Student: The target is large ribosomal subunit protein uL29 from Salinispora tropica.

Target sequence: MAAGVKAAELRELSEEELVTKLREAKAELFNLRVQAATGQLDNNRRLQVIRREIARIYTIMRERELGLSAAPTEVTAG

Starting minibinder: MLTKIEKAEIEFEKDWDEYMKISEKRIKEAKKSGNEDDLKEAIKMLQKLYEKLLDYISEKLKKYLSQ

Folding the sequences together gives this model.
Amino acid sequence: MAAGVKAAELRELSEEELVTKLREAKAELFNLRVQAATGQLDNNRRLQVIRREIARIYTIMRERELGLSAAPTEVTAG
Amino acid sequence: MLTKIEKAEIEFEKDWDEYMKISEKRIKEAKKSGNEDDLKEAIKMLQKLYEKLLDYISEKLKKYLSQ
Repeated sequence: MAAGVKAAELRELSEEELVTKLREAKAELFNLRVQAATGQLDNNRRLQVIRREIARIYTIMRERELGLSAAPTEVTAG
Repeated sequence: MLTKIEKAEIEFEKDWDEYMKISEKRIKEAKKSGNEDDLKEAIKMLQKLYEKLLDYISEKLKKYLSQ
């Protein structure tokens, strides 16, 4: 399944879960870049999906850093 | 304004992207030469370093998020 995780789903994650999700996404990005370099990558779409997911995760982390939302999104639910 | 998380993101992605470009060139060269041992070793070392960087940035991000 190559579909990316929606922003709403990412906003439900705890701090630990967000960091874990980011780590997993970056590890997958690494694997895809290695596959591309070896000529074994069949699907560049997955690269774009993963890059977008990483960017969304960073955005949510930044919002929580500034106190604009809580983990889970208690402030925005209030 | 750049937050602590934005600064960490920029530093990590910039440093790694540069390293990956060099490493991708070496991987392609090793694959062309048919030297599979060099290829496997290069990938293993790159992955090892990447895992250390992932651990480092993960710890920084967790700290920043809990503040």

Tutor: Every structure and binding outcome here is a computer prediction, not a measurement.

Student: The first mutant has M20I and Q47G. Binder Met20 rests against target Phe30 and Arg33, and Gln47 against Phe30. What happens?

Tutor: The pair is predicted to weaken binding sharply, leaving no reliable pose. Both substitutions may uncover Phe30, and glycine tends to destabilize helices.

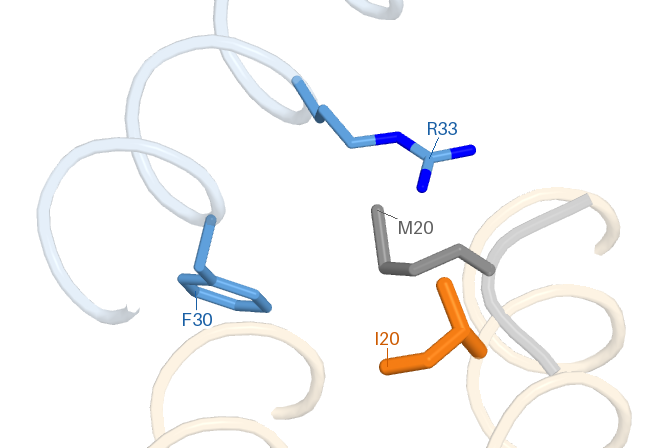
M20I on the parent pose near target Phe30 and Arg33, with old side chains gray, new ones orange and target residues blue. Only one of the repeated predictions is pictured each time, with dashes for its possible hydrogen bonds; the text counts only contacts that most of the models share.

Student: What about F12P, K31S and I43F? Phe12 touches target Lys26, Lys31 hydrogen-bonds to target Thr38's backbone, and Ile43 meets target Val34.

Tutor: This ranks far worse, and its placement is uncertain. Proline probably disrupts the first helix, though the other substitutions could contribute.

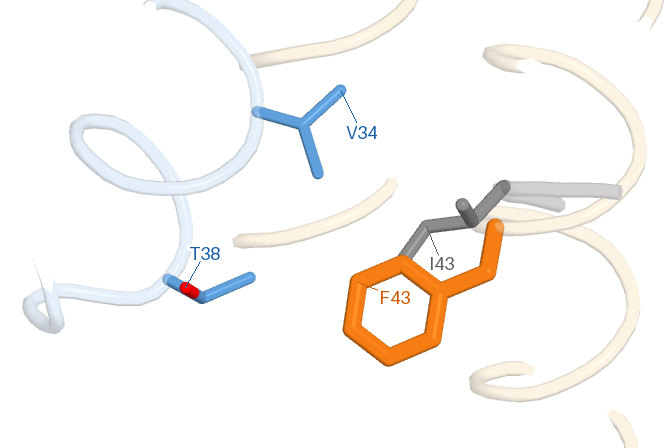
I43F on the parent pose, near target Val34 and Thr38.

Student: And E13D with Y64R? Glu13 forms a salt bridge with target Lys26, while Tyr64 has no steady partner.

Tutor: They are predicted to impair binding severely, with no dependable model of the complex. Aspartate keeps the charge but may be too short for the bridge.

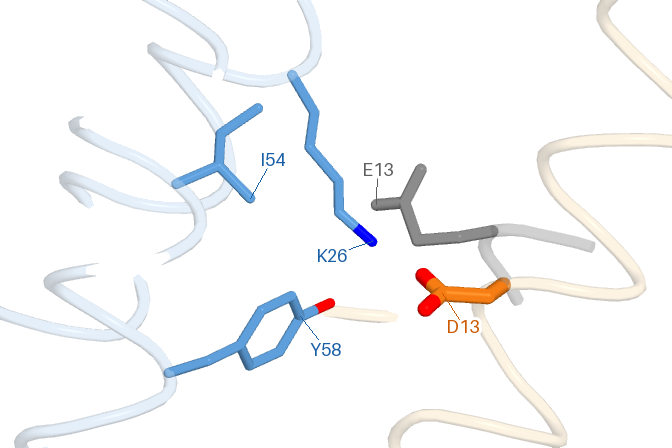
E13D with target Lys26, Ile54 and Tyr58.

Student: Take Y50Q and L61H. Tyr50 lies against target Lys26 and Phe30, hydrogen-bonding to the lysine's backbone, and Leu61 touches target Met61.

Tutor: Predicted binding is greatly diminished, and the docking is unclear. More polar residues plausibly cover these hydrophobic surfaces poorly.

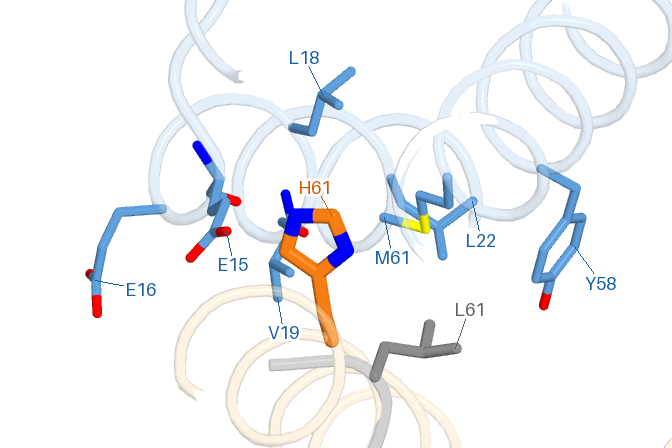
L61H on the parent pose, near target Val19, Leu22, Tyr58 and Met61.

Student: How do E13I, D17E and L54I fare? Glu13 and Asp17 pair with target Lys26 and Arg33, respectively, and Leu54 nestles against target Arg23, Lys26 and Ala27.

Tutor: They rank much worse, without a trustworthy pose. Isoleucine cannot form Glu13's salt bridge, and its branching near the backbone may fit position 54 badly.

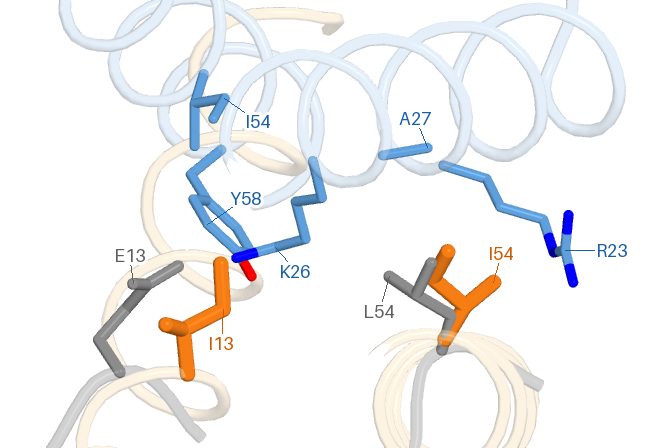
L54I and E13I on the parent pose, near target Arg23, Lys26, Ala27 and Tyr58.

Student: Consider F12E and S58Y. Phe12 contacts target Lys26, and Ser58 grazes target Val19 and Arg23.

Tutor: Binding is predicted to weaken greatly, and no clear arrangement emerges. Tyrosine may be too bulky for the serine's space, or Phe12's ring may be missed.

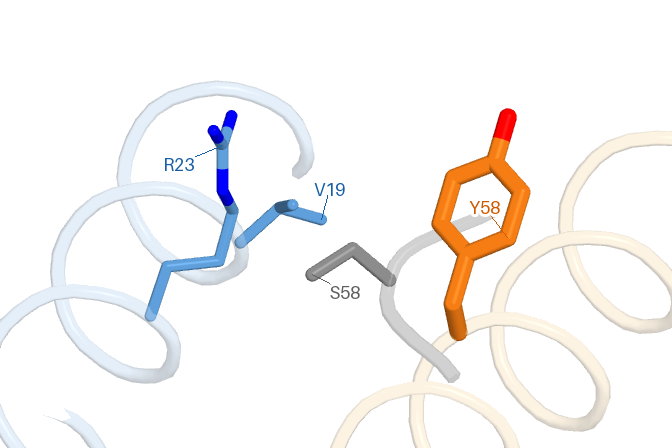
S58Y with target Val19 and Arg23.

Student: What of F12W, E13Y and L61E? Phe12 and Glu13 both engage target Lys26, and Leu61 meets target Met61.

Tutor: The mutant ranks far worse, with its pose unresolved. Losing a salt bridge and putting charge on a hydrophobic patch could both hurt.

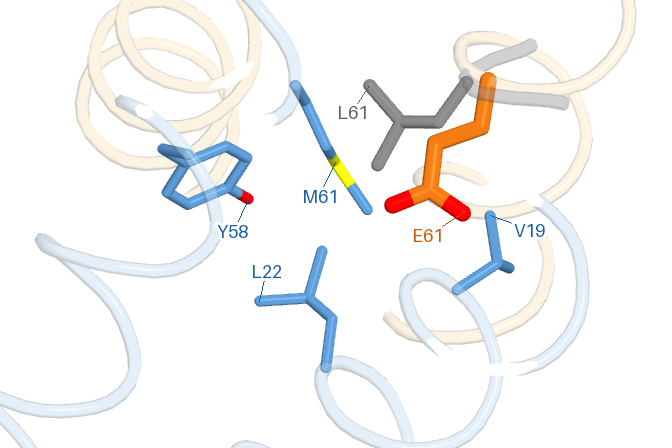
L61E on the parent pose, near target Val19, Leu22, Tyr58 and Met61.

Student: Suppose we have K4Q, I43Y and L61V. Lys4 makes a backbone hydrogen bond with target Glu65, Ile43 touches target Val34, and Leu61 target Met61.

Tutor: These are predicted to diminish binding markedly, and the model cannot place the binder reliably. Tyrosine might crowd Val34, while valine offers less hydrophobic surface than leucine.

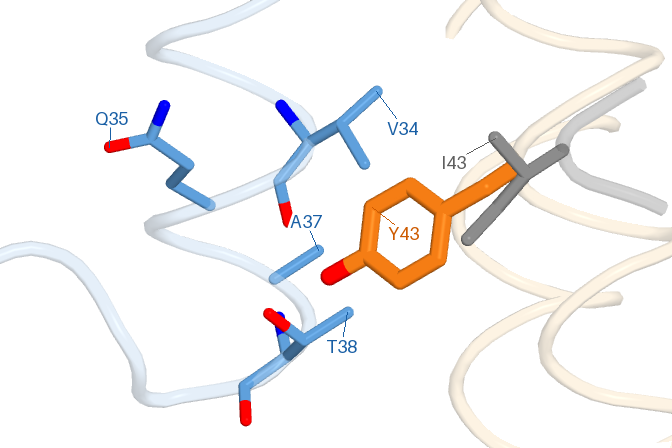
I43Y on the parent pose, near target Val34, Gln35 and Thr38.

Student: And I5E, E9G and E13W? Ile5 sits against target Met61, Arg62 and Glu65, Glu9 against target Tyr58, and Glu13 pairs with target Lys26.

Tutor: Predicted binding is heavily impaired, with no convincing pose. Glu5 could repel target Glu65, glycine may loosen the helix, and tryptophan cannot form a salt bridge.

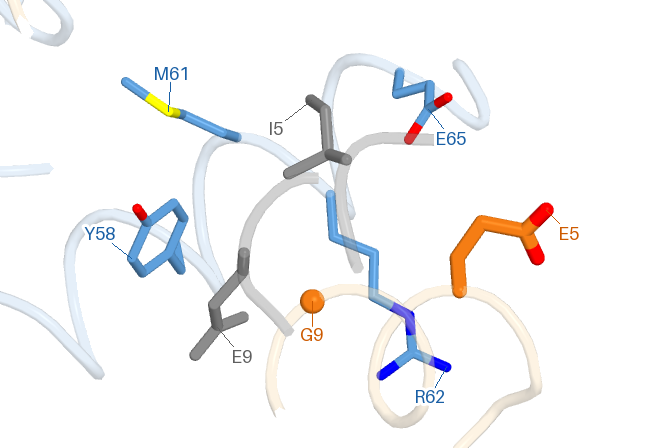
I5E and E9G on the parent pose, near target Tyr58, Met61, Arg62 and Glu65.

Student: What about M1S, E9I and I57Q? Met1 has no steady partner, Glu9 rests on target Tyr58, and Ile57 just brushes that ring.

Tutor: Together they are predicted to improve binding, so this becomes the parent sequence. Ile9 lies against Tyr58, Gln57 grazes target Lys26, and Ser1 stays free. Binder Glu13 gains contact with Tyr58 and binder Tyr19 with target Phe30, while binder Phe12 leaves Lys26. Isoleucine may suit the aromatic ring better than glutamate, though its contribution isn't isolated.

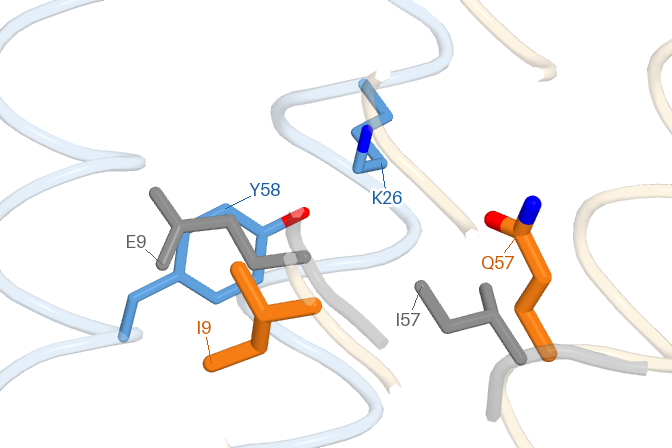
E9I and I57Q with target Lys26 and Tyr58.

Student: On that parent, how do M20I, K31H and L54E do? Met20 covers target Phe30 and Arg33, Lys31 holds target Thr38, and Leu54 meets target Arg23, Lys26 and Ala27.

Tutor: They rank far worse, with the docking uncertain. Despite the positive charges nearby, position 54 probably needs to cover alanine and the hydrocarbon stems of arginine and lysine.

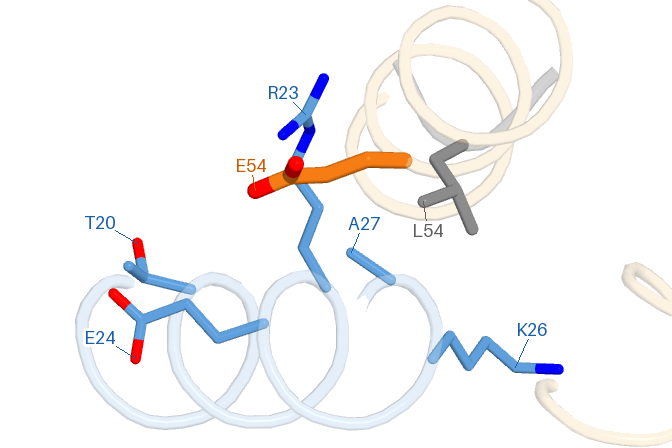
L54E on the parent pose, near target Arg23, Lys26 and Ala27.

Student: And I27Y, K31N and L54Q? Ile27 touches target Val34 and Ala37, Lys31 target Thr38, and Leu54 that same patch around target Ala27.

Tutor: Binding is predicted to weaken drastically, again without a dependable pose. Even an uncharged polar residue may suit position 54 poorly, and Tyr27 could be oversized.

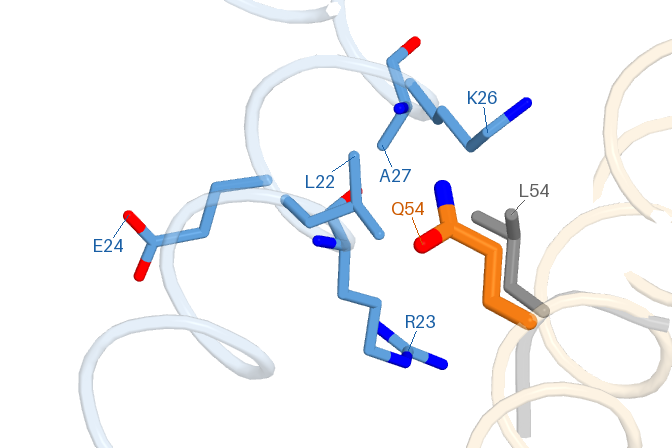
L54Q on the parent pose, near target Arg23, Lys26 and Ala27.

Student: Take I9H, E13R and L46E. Ile9 touches target Tyr58, Glu13 bridges to target Lys26 and hydrogen-bonds to Tyr58, and Leu46 skims target Phe30.

Tutor: This ranks much worse, and the pose is unsettled. Arginine beside Lys26 would turn attraction into repulsion, while Glu46 might disturb the binder's own packing.

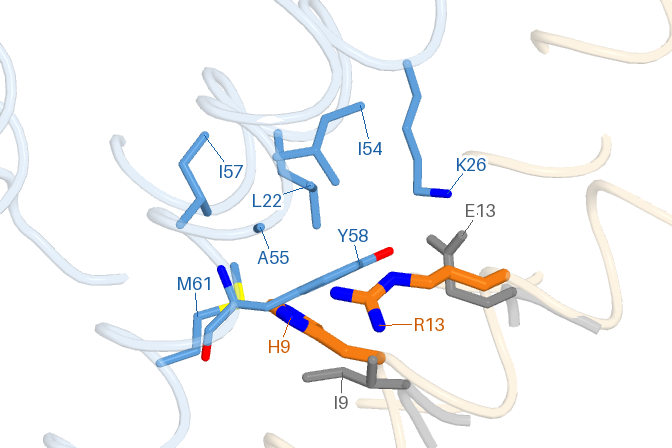
E13R and I9H on the parent pose, near target Lys26 and Tyr58.

Student: What do E51D, L54T and K62E do? Glu51 brushes target Arg23, Leu54 adjoins target Ala27, and Lys62 pairs with target Glu16 while touching Val19.

Tutor: They are predicted to impair binding greatly, leaving the placement in doubt. Glu62 would face a like charge, and threonine may underfill leucine's space.

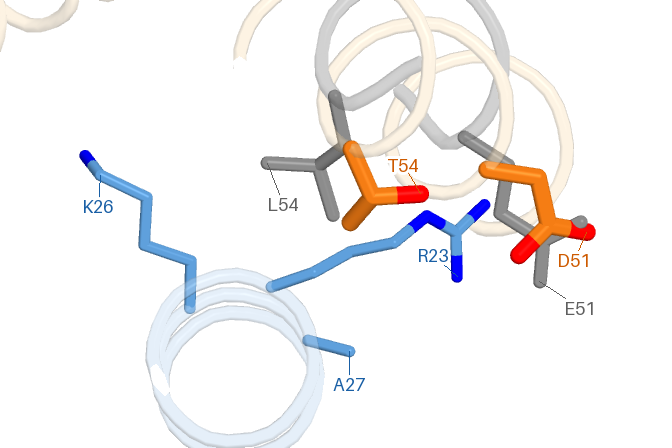
L54T and E51D on the parent pose, near target Arg23, Lys26 and Ala27.

Student: How about E13R with W16H? Glu13 links target Lys26 and Tyr58, and Trp16 leans on target Leu29.

Tutor: The mutant ranks far worse. The binder adopts a different pose, where neither new residue has a steady partner. Charge reversal at position 13 is a plausible cause, but histidine may contribute.

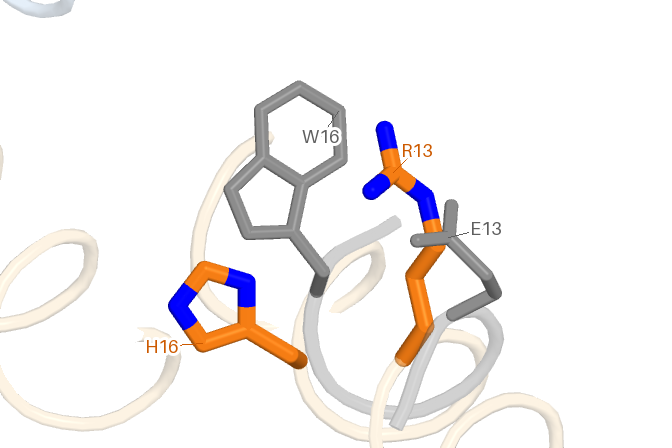
W16H and E13R, with the old binder laid onto the new pose and no target residue close enough to draw.

Student: And T3A, I43S and L61V? Thr3 hydrogen-bonds to target Glu65 and touches Leu66, Ile43 meets target Val34, and Leu61 target Met61.

Tutor: Predicted binding diminishes steeply, with no reliable docking. All three side chains shrink, likely sacrificing packing, and alanine lacks threonine's hydroxyl.

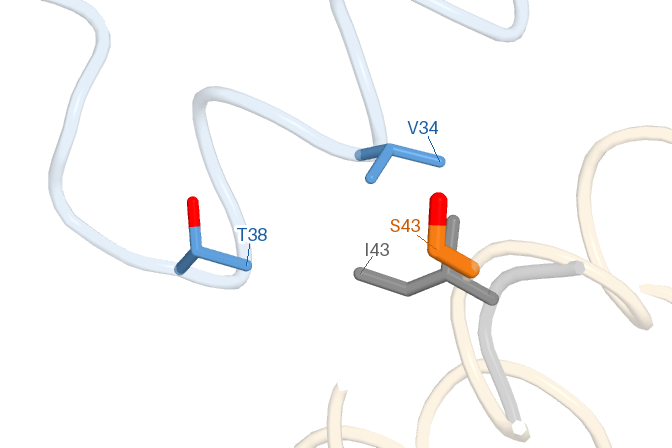
I43S on the parent pose, near target Val34 and Thr38.

Student: Consider E24Q, K31Y and D55W. Glu24 and Asp55 form salt bridges with target Arg33 and Arg23, respectively, and Lys31 binds target Thr38.

Tutor: They are predicted to weaken binding substantially, and the complex is poorly defined. Removing the negative partners of both arginines is a likely reason.

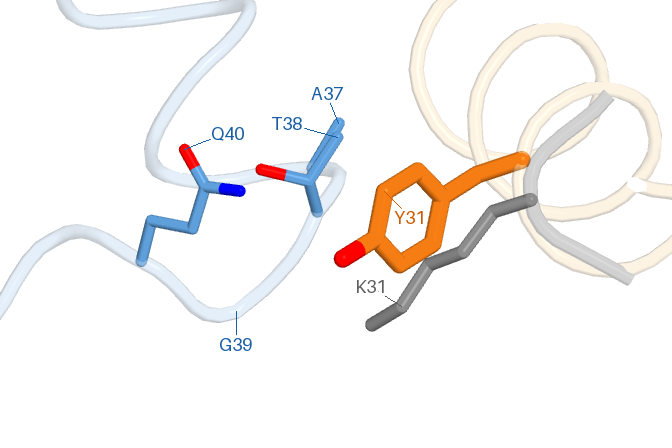
K31Y with target Ala37, Thr38, Gly39 and Gln40.

Student: What about K31R and L61V? Lys31 touches target Thr38 and hydrogen-bonds to its backbone, while Leu61 lies on target Met61.

Tutor: This ranks far worse. Arg31 hydrogen-bonds to target Ala37's backbone instead, and Val61 still reaches Met61. Those modest shifts don't explain so large a drop.

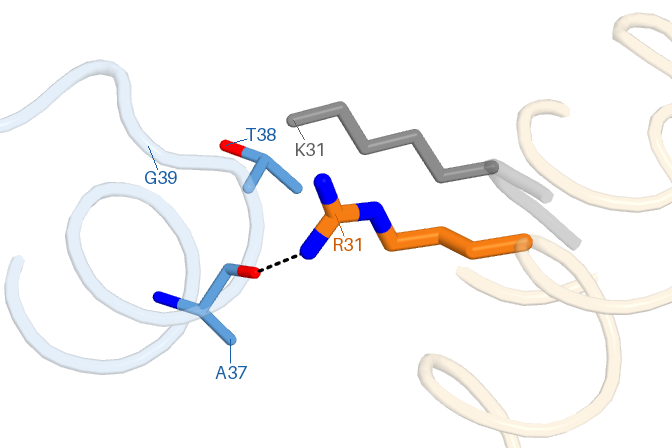
K31R with target Ala37, Thr38 and Gly39.

Student: And W16T with K31H? Trp16 rests on target Leu29, and Lys31 has that hold on target Thr38.

Tutor: The pair is predicted to strengthen binding, and both are kept. Thr16 touches target Lys26, and His31 stays against Thr38 without the hydrogen bond. Binder Met20, Ser23 and Glu24 gain packing against target Leu29, Phe30 and Arg33, respectively, while binder Ile5 loses target Met61 and Ile27 loses target Ala37. Removing tryptophan's bulk may let the helix settle closer, but neither substitution appears alone. K31H also occurred in a much poorer mutant, so a loss needn't implicate every substitution.

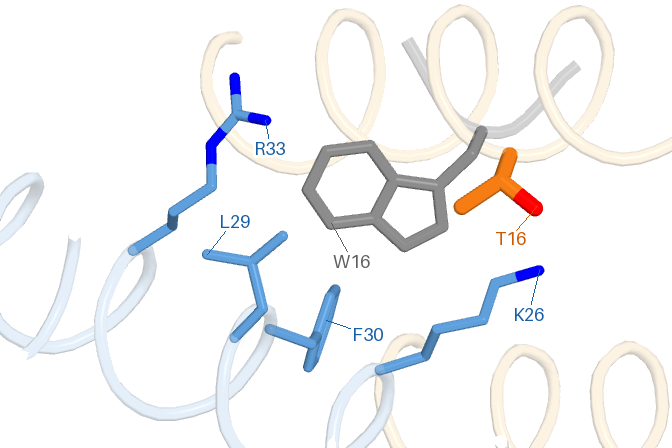
W16T with target Lys26, Leu29, Phe30 and Arg33.

Student: Which design is best overall?

Tutor: This last one, carrying M1S, E9I, W16T, K31H and I57Q. It ranks far better than the start, with a confidently predicted interface.

Final sequence: SLTKIEKAIIEFEKDTDEYMKISEKRIKEAHKSGNEDDLKEAIKMLQKLYEKLLDYQSEKLKKYLSQ

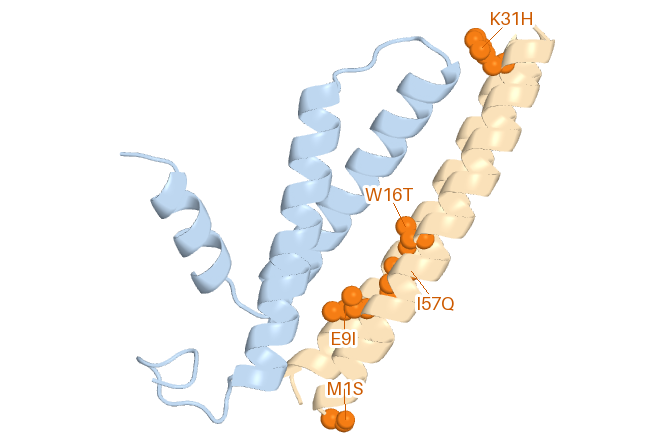
The final complex, with target pale blue, binder pale orange and side chains that differ from the start as orange spheres.

Student: What does this target want from a binder?

Tutor: The predictions favor close packing around target Phe30 by binder Tyr19, Met20, Gln47 and Tyr50. They favor aliphatic side chains elsewhere: Ile9 on target Tyr58, Ile27 and Ile43 on target Val34, Leu54 by target Ala27, and leucine at 61. Acidic binder residues at 13, 24 and 55 complement target Lys26, Arg33 and Arg23. Threonine at 16 and histidine at 31 do well together.

Mutants that break those salt bridges, replace Ile43, Leu54 or Leu61, or put proline or glycine into a helix all rank far worse. The predictions favor avoiding such changes, though with substitutions always combined, each position's preference remains an inference.